The target was carboxymuconolactone decarboxylase, or possibly one domain of it, and the binder was a nanobody.

Target sequence: MSLDMSTRTARAVALLKESPETLDGFLKLSQIFESTTLDPHSRETVVLTVAERNQCHLCVDMHEAKMAALGPAPDAERLAAVRLFTLRVLASAGAVSDEELAAFEAAGHTRRNALEVVLGIGAYTLSTFANRLTRAA

Starting nanobody: QVKLEESGGGLVQAGGSLRLSCAASGRTLGRLDMGWFRQTPGKERELVAAISALYGTLHYADSVKGRFTISRDNAKSTVYLQMNSLKPEDTAVYYCAAHDVVDDDDYWGPGTQVTVSS

The site comprised the target's N-terminal loop, M1 to S6, and a helical surface where hydrophobic V13, L16, L23, F26, L27 and M62 lay alongside charged K17 and D24. Numbering is sequential along each chain and follows no antibody scheme. All structures and effects described here were computed predictions, with no experimental confirmation.

## Round 1: G30V+T57H+D104N

G30 in CDR1 grazed target L27 and Q31, T57 in CDR2 hydrogen-bonded to target T9, and D104 in CDR3 formed a salt bridge with target K17. Predicted affinity for G30V+T57H+D104N was lower than for the starting design, which remained the running best. The variant could not be placed reliably. Removing the charge opposite K17 may have contributed, but the edits were not separated.

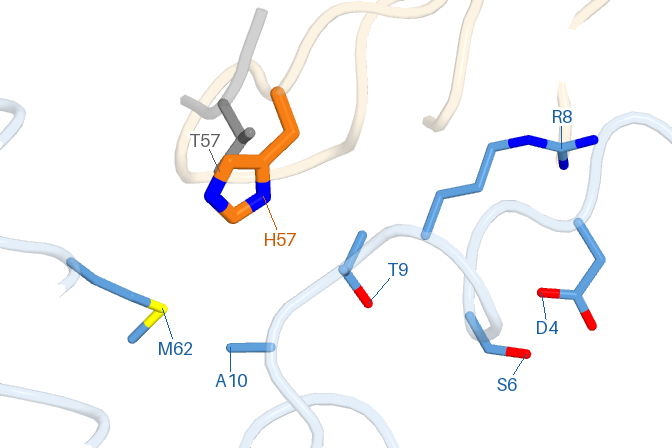
T57H near target D4, S6, T9 and M62, with the old side chain gray, the new one orange and target residues blue. The close-ups each come from a single predicted structure, whose polar contacts are dashed; some don't hold up in repeat predictions, and the text doesn't count them.

## Round 2: A98P

A98, at the base of CDR3, lightly touched target M1. With A98P, the prediction was a large loss of binding, and the complex was uncertain. So marginal a contact hardly explains that; proline, with its restricted backbone, probably disturbed the loop.

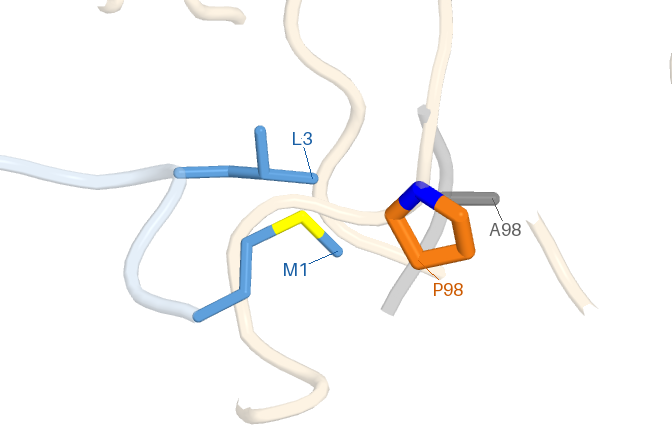
A98P laid onto the earlier design's pose, beside target M1 and L3.

## Round 3: D33H+V101L+D104N

D33 in CDR1 lay against target L3, while in CDR3 V101 made a backbone hydrogen bond to target K17 and D104 paired with that lysine's charge. D33H+V101L+D104N brought a large drop in predicted affinity. No dependable arrangement emerged. Both partners of K17 had changed, but the edit beside L3 could equally have been responsible.

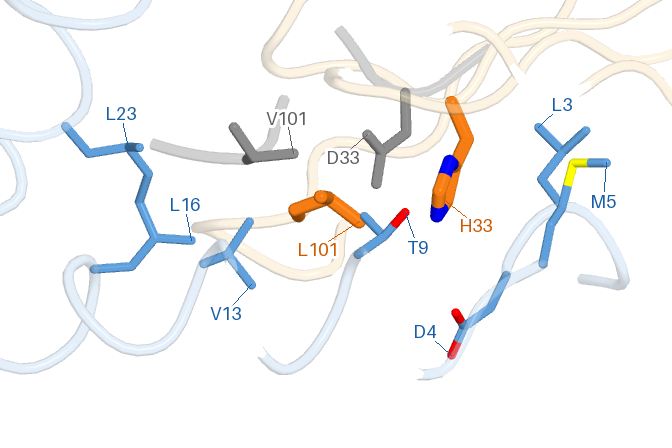
D33H and V101L, with target L3, M5, V13 and L16.

## Round 4: D33E+G35S+T57A

In CDR1, D33 rested on target L3 and G35 brushed it; T57 supplied CDR2's hydrogen bond to target T9. D33E+G35S+T57A seemed to hurt modelled binding badly, leaving the new contacts unresolved. Alanine lacks threonine's hydroxyl, and the larger CDR1 residues may have crowded L3.

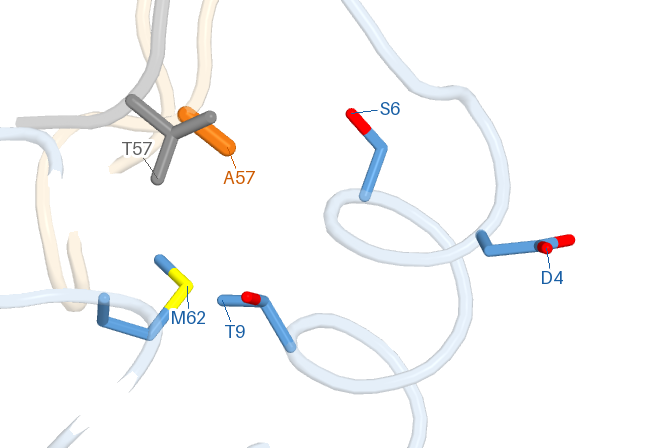
T57A, with target D4, S6, T9 and M62.

## Round 5: L54I+H99D+D103R

L54 in CDR2 sat among target A12, V13, L16 and F26. In CDR3, H99 skimmed target M1 and L3, and D103 had no consistent partner. L54I+H99D+D103R yielded a binder predicted to be looser than the running best.

I54 kept V13 and F26 and reached target L27, but left A12 and L16, and binder T57 lost its bond to target T9. Contacts at 99 and 103 were unchanged. A beta-branched residue may have fitted the patch less well, though the charge changes could also have mattered.

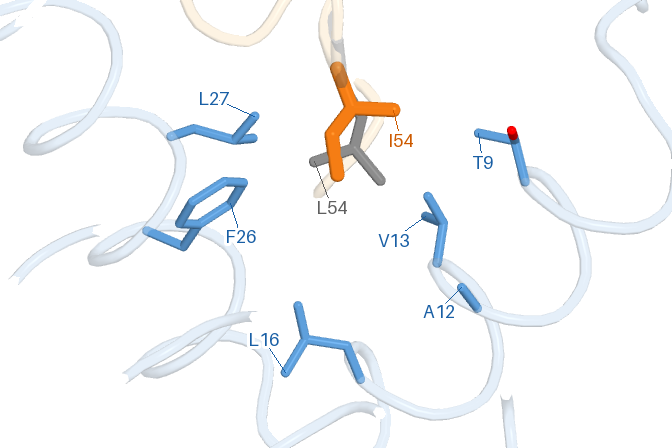
L54I among target A12, V13, L16, F26 and L27.

## Round 6: V102G

V102 in CDR3 leaned on target L23 and D24. Relative to the running best, V102G made the predicted interaction much weaker, and the binder's placement became doubtful. Glycine removes the side chain and loosens the backbone, so I suspect this position needed bulk against the helix.

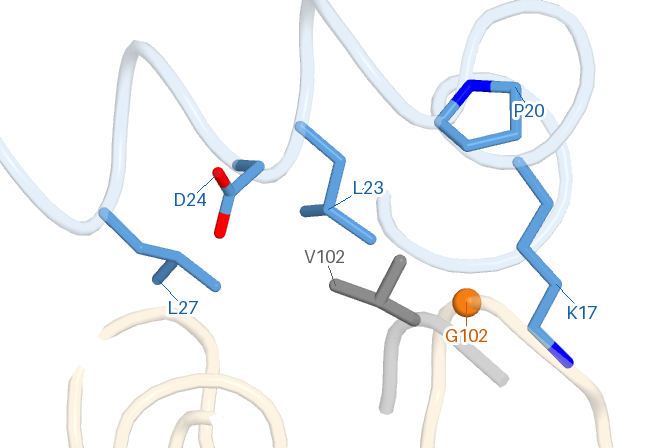
V102G opposite target P20, L23, D24 and L27.

## Round 7: D33R

This edit changed only D33, the CDR1 residue against target L3. Computed affinity for D33R was far lower, with no trustworthy geometry to inspect. Histidine and glutamate had also appeared here in much poorer variants, so limited room is as plausible a reason as charge reversal.

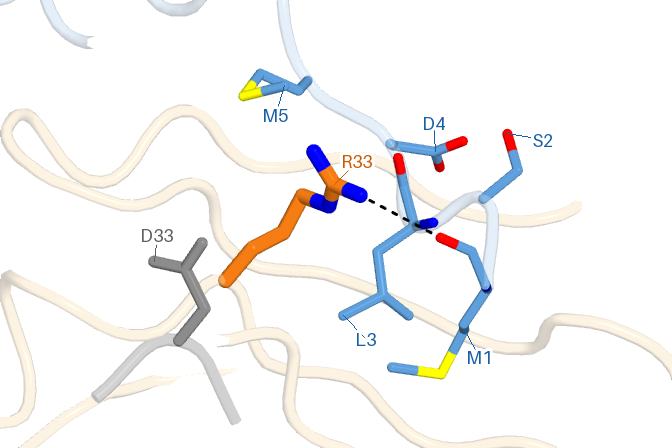
D33R beside target residues M1 to M5.

## Round 8: D33N+Y55V+H59D

Binder D33 touched target L3. In CDR2, Y55 lay against target F26 and M62, while H59 had no lasting contact. With D33N+Y55V+H59D, the expected result was a severe loss of binding, and no clear binding mode was found. Valine probably could not reach as the aromatic ring had, although losing the aspartate at 33 was again a suspect.

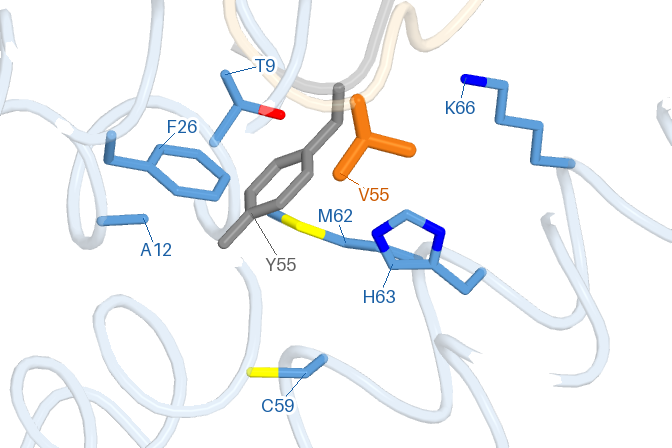
Y55V, with target F26, M62, H63 and K66.

## Round 9: V101K

V101 in CDR3 engaged target K17 through a backbone hydrogen bond. V101K gave a large predicted affinity loss and an ill-defined complex. A backbone bond need not depend on the side chain, so the likelier trouble was a long, positive residue near K17 and the target's hydrophobic surface.

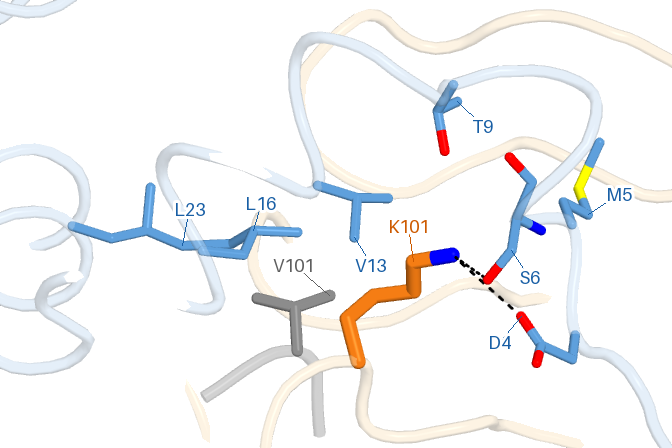
V101K near target T9, V13, L16 and L23.

## Round 10: D106F

D106, late in CDR3, rested against target M1. D106F seemed to matter little for predicted binding and was not kept. F106 still contacted M1, but binder A97 no longer did, suggesting that the ring merely traded one contact for another.

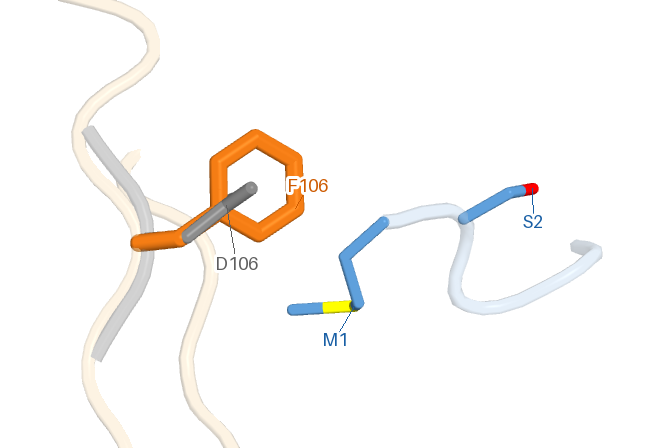
D106F beside target M1 and S2.

## Round 11: Y55D+H99D+D104N

Y55 in CDR2 covered target F26 and M62; in CDR3, H99 grazed target M1 and L3, and D104 bridged to target K17. Y55D+H99D+D104N yielded a far looser binder in the prediction, without a reliable placement. A carboxylate against hydrophobic residues and a neutralized salt bridge are both plausible costs, but neither was tested alone.

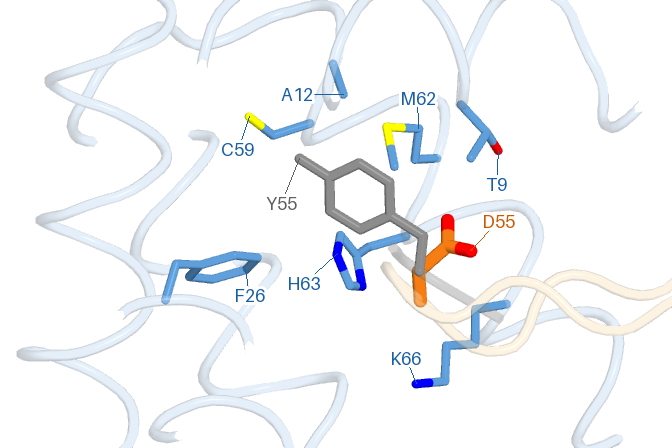
Y55D, with target F26, M62, H63 and K66.

## Round 12: L54R

L54 in CDR2 occupied the patch formed by target A12, V13, L16 and F26. Relative to the running best, still the starting design, L54R made the modelled interaction far weaker. The structure was too uncertain to read, but burying a charged guanidinium among nonpolar residues would probably be expensive.

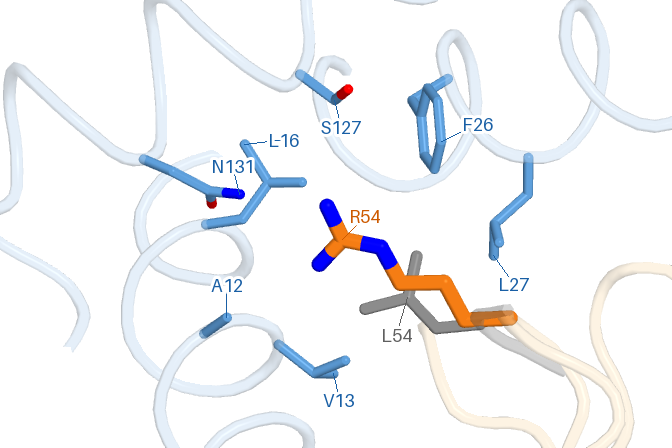
L54R among target A12, V13, L16 and F26.

## Round 13: V102M

V102 in CDR3 contacted target L23 and D24. Predicted affinity for V102M was higher, and it became the running best.

M102 kept both contacts and added target P20. Elsewhere, binder L54 reached target T9, Y55 gained a backbone hydrogen bond to target K66, and R72 formed a salt bridge with target E34. Binder R31 lost its salt bridge to D24, and T57 its bond to T9. Taken with the glycine result, this suggested that more hydrophobic bulk covered the helix better, though the wider rearrangement may have contributed.

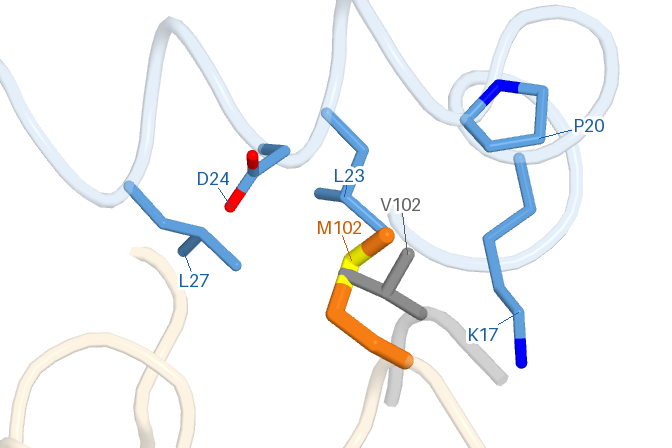
V102M opposite target P20, L23, D24 and L27.

## Round 14: S52Q+H59F+D106N

In the new running best, S52 and H59 of CDR2 both touched target M5, and D106 of CDR3 touched target M1. With S52Q+H59F+D106N, binding was predicted to be essentially unchanged, and the edits were dropped. Q52 added target T9, F59 stayed on M5, and N106 only brushed M1. Small gains and losses may have cancelled.

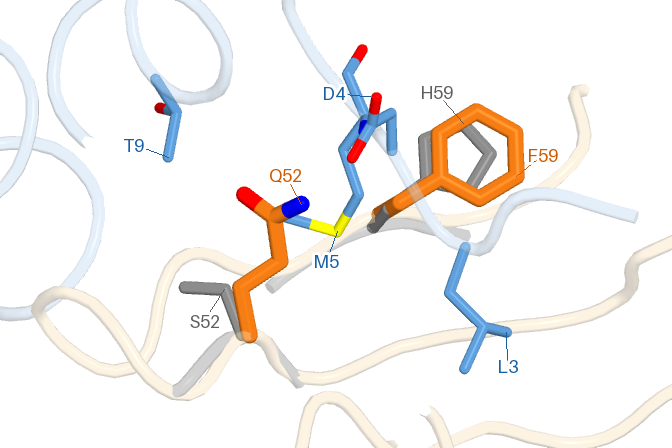
S52Q and H59F, with target L3, D4, M5 and T9.

## Round 15: S52D+L54M+M102L

In CDR2, S52 met target M5 and L54 met target T9, A12, V13 and F26; M102 in CDR3 spanned target P20, L23 and D24. S52D+L54M+M102L came out about level in predicted affinity, so the running best stood.

D52 stayed on M5, M54 contacted target V13, L16 and F26, and L102 kept L23 and D24 but lost P20. Nearby contacts shuffled, with binder Y55 losing its bond to target K66. Positions 54 and 102 apparently tolerated these hydrophobic exchanges, at least in combination.

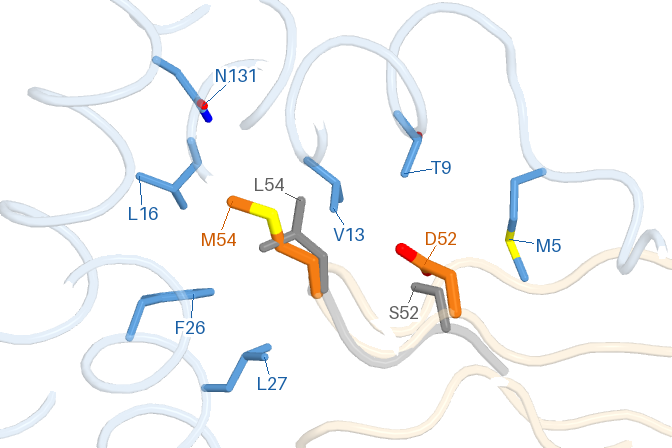
L54M and S52D, with target M5, V13, L16 and F26.

## Round 16: L29V+H59N+M102I

L29 in CDR1 grazed target Q31, H59 in CDR2 lay on target M5, and M102 in CDR3 covered target P20, L23 and D24. L29V+H59N+M102I seemed to help computed binding, and all three edits were carried forward.

V29 had no consistent contact, and I102 kept methionine's partners. N59 hydrogen-bonded to the backbone of target L3 and D4 and rested against D4. Among other shifts, binder R31 regained its salt bridge with D24, while G30 lost a backbone hydrogen bond to Q31. An amide suits exposed loop backbone, which makes N59 an attractive explanation, but no variant isolated it.

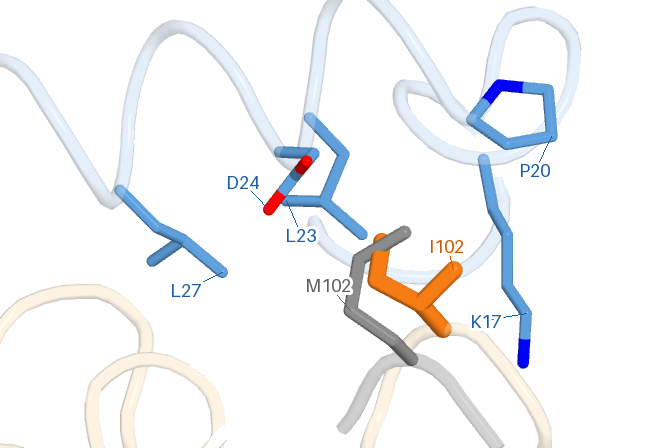
M102I opposite target P20, L23, D24 and L27.

## Round 17: G30Y

G30 in CDR1 made only glancing contact with target L27 and Q31. Relative to the running best, G30Y made the predicted interaction stronger, and it was kept.

Y30 lay along target D24, L27, K28 and Q31 and hydrogen-bonded to D24. Binder R31 gained L27, and Y55 exchanged target F26 for L58. Tyrosine probably helped by spanning successive helical turns with a ring and a polar tip. Valine, tried here in round 1, offers neither, though its own effect was obscured by the accompanying edits.

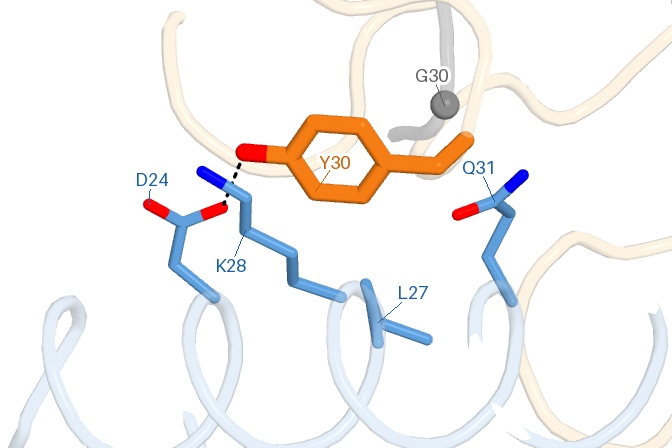
G30Y, with target D24, L27, K28 and Q31.

## The resulting design

The overall best was the round 17 design, carrying L29V+G30Y+H59N+V102I relative to the start. It was predicted to bind far better than the starting nanobody, with a confidently modelled interface.

Final nanobody: QVKLEESGGGLVQAGGSLRLSCAASGRTVYRLDMGWFRQTPGKERELVAAISALYGTLNYADSVKGRFTISRDNAKSTVYLQMNSLKPEDTAVYYCAAHDVIDDDDYWGPGTQVTVSS

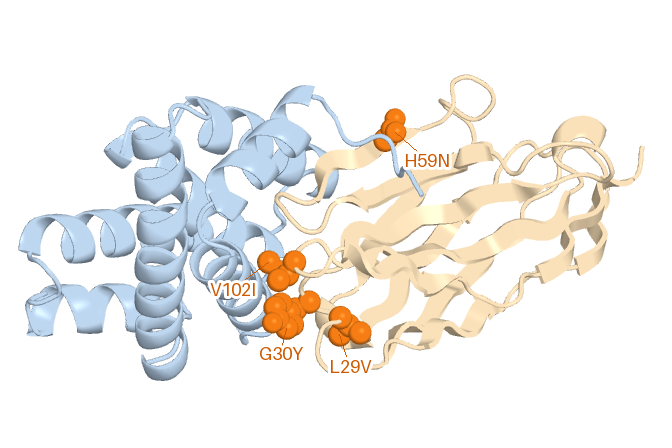
The whole final complex, with the target pale blue, the binder pale orange and side chains that differ from the start as orange spheres.

## What this target wants

On the target's helices, the predictions favored hydrophobic coverage: a sizeable aliphatic residue at binder 102 against target L23 and D24, leucine or perhaps methionine at 54 against target V13 and F26, and tyrosine at 30 along target D24 to Q31. Binder Y55, replaced only in combinations, ended against target L58 and M62, hydrogen-bonded to target N131. Around these, the best design paired binder R31 with target D24, D104 with target K17, T57 with target T9 and N74 with target E34.

At the target's N-terminal loop, binder F37, L47, A50, A97 and W108 offered nonpolar surface to M1 and L3, while N59 bonded to the backbone. Binder positions 52 and 106 appeared tolerant.

The predictions argued against a long positive side chain at binder 33, 54 or 101, proline at 98 and glycine at 102. Every variant replacing binder D33, Y55, T57 or D104 also fared worse, so they favored keeping those residues, although only D33 was tested alone.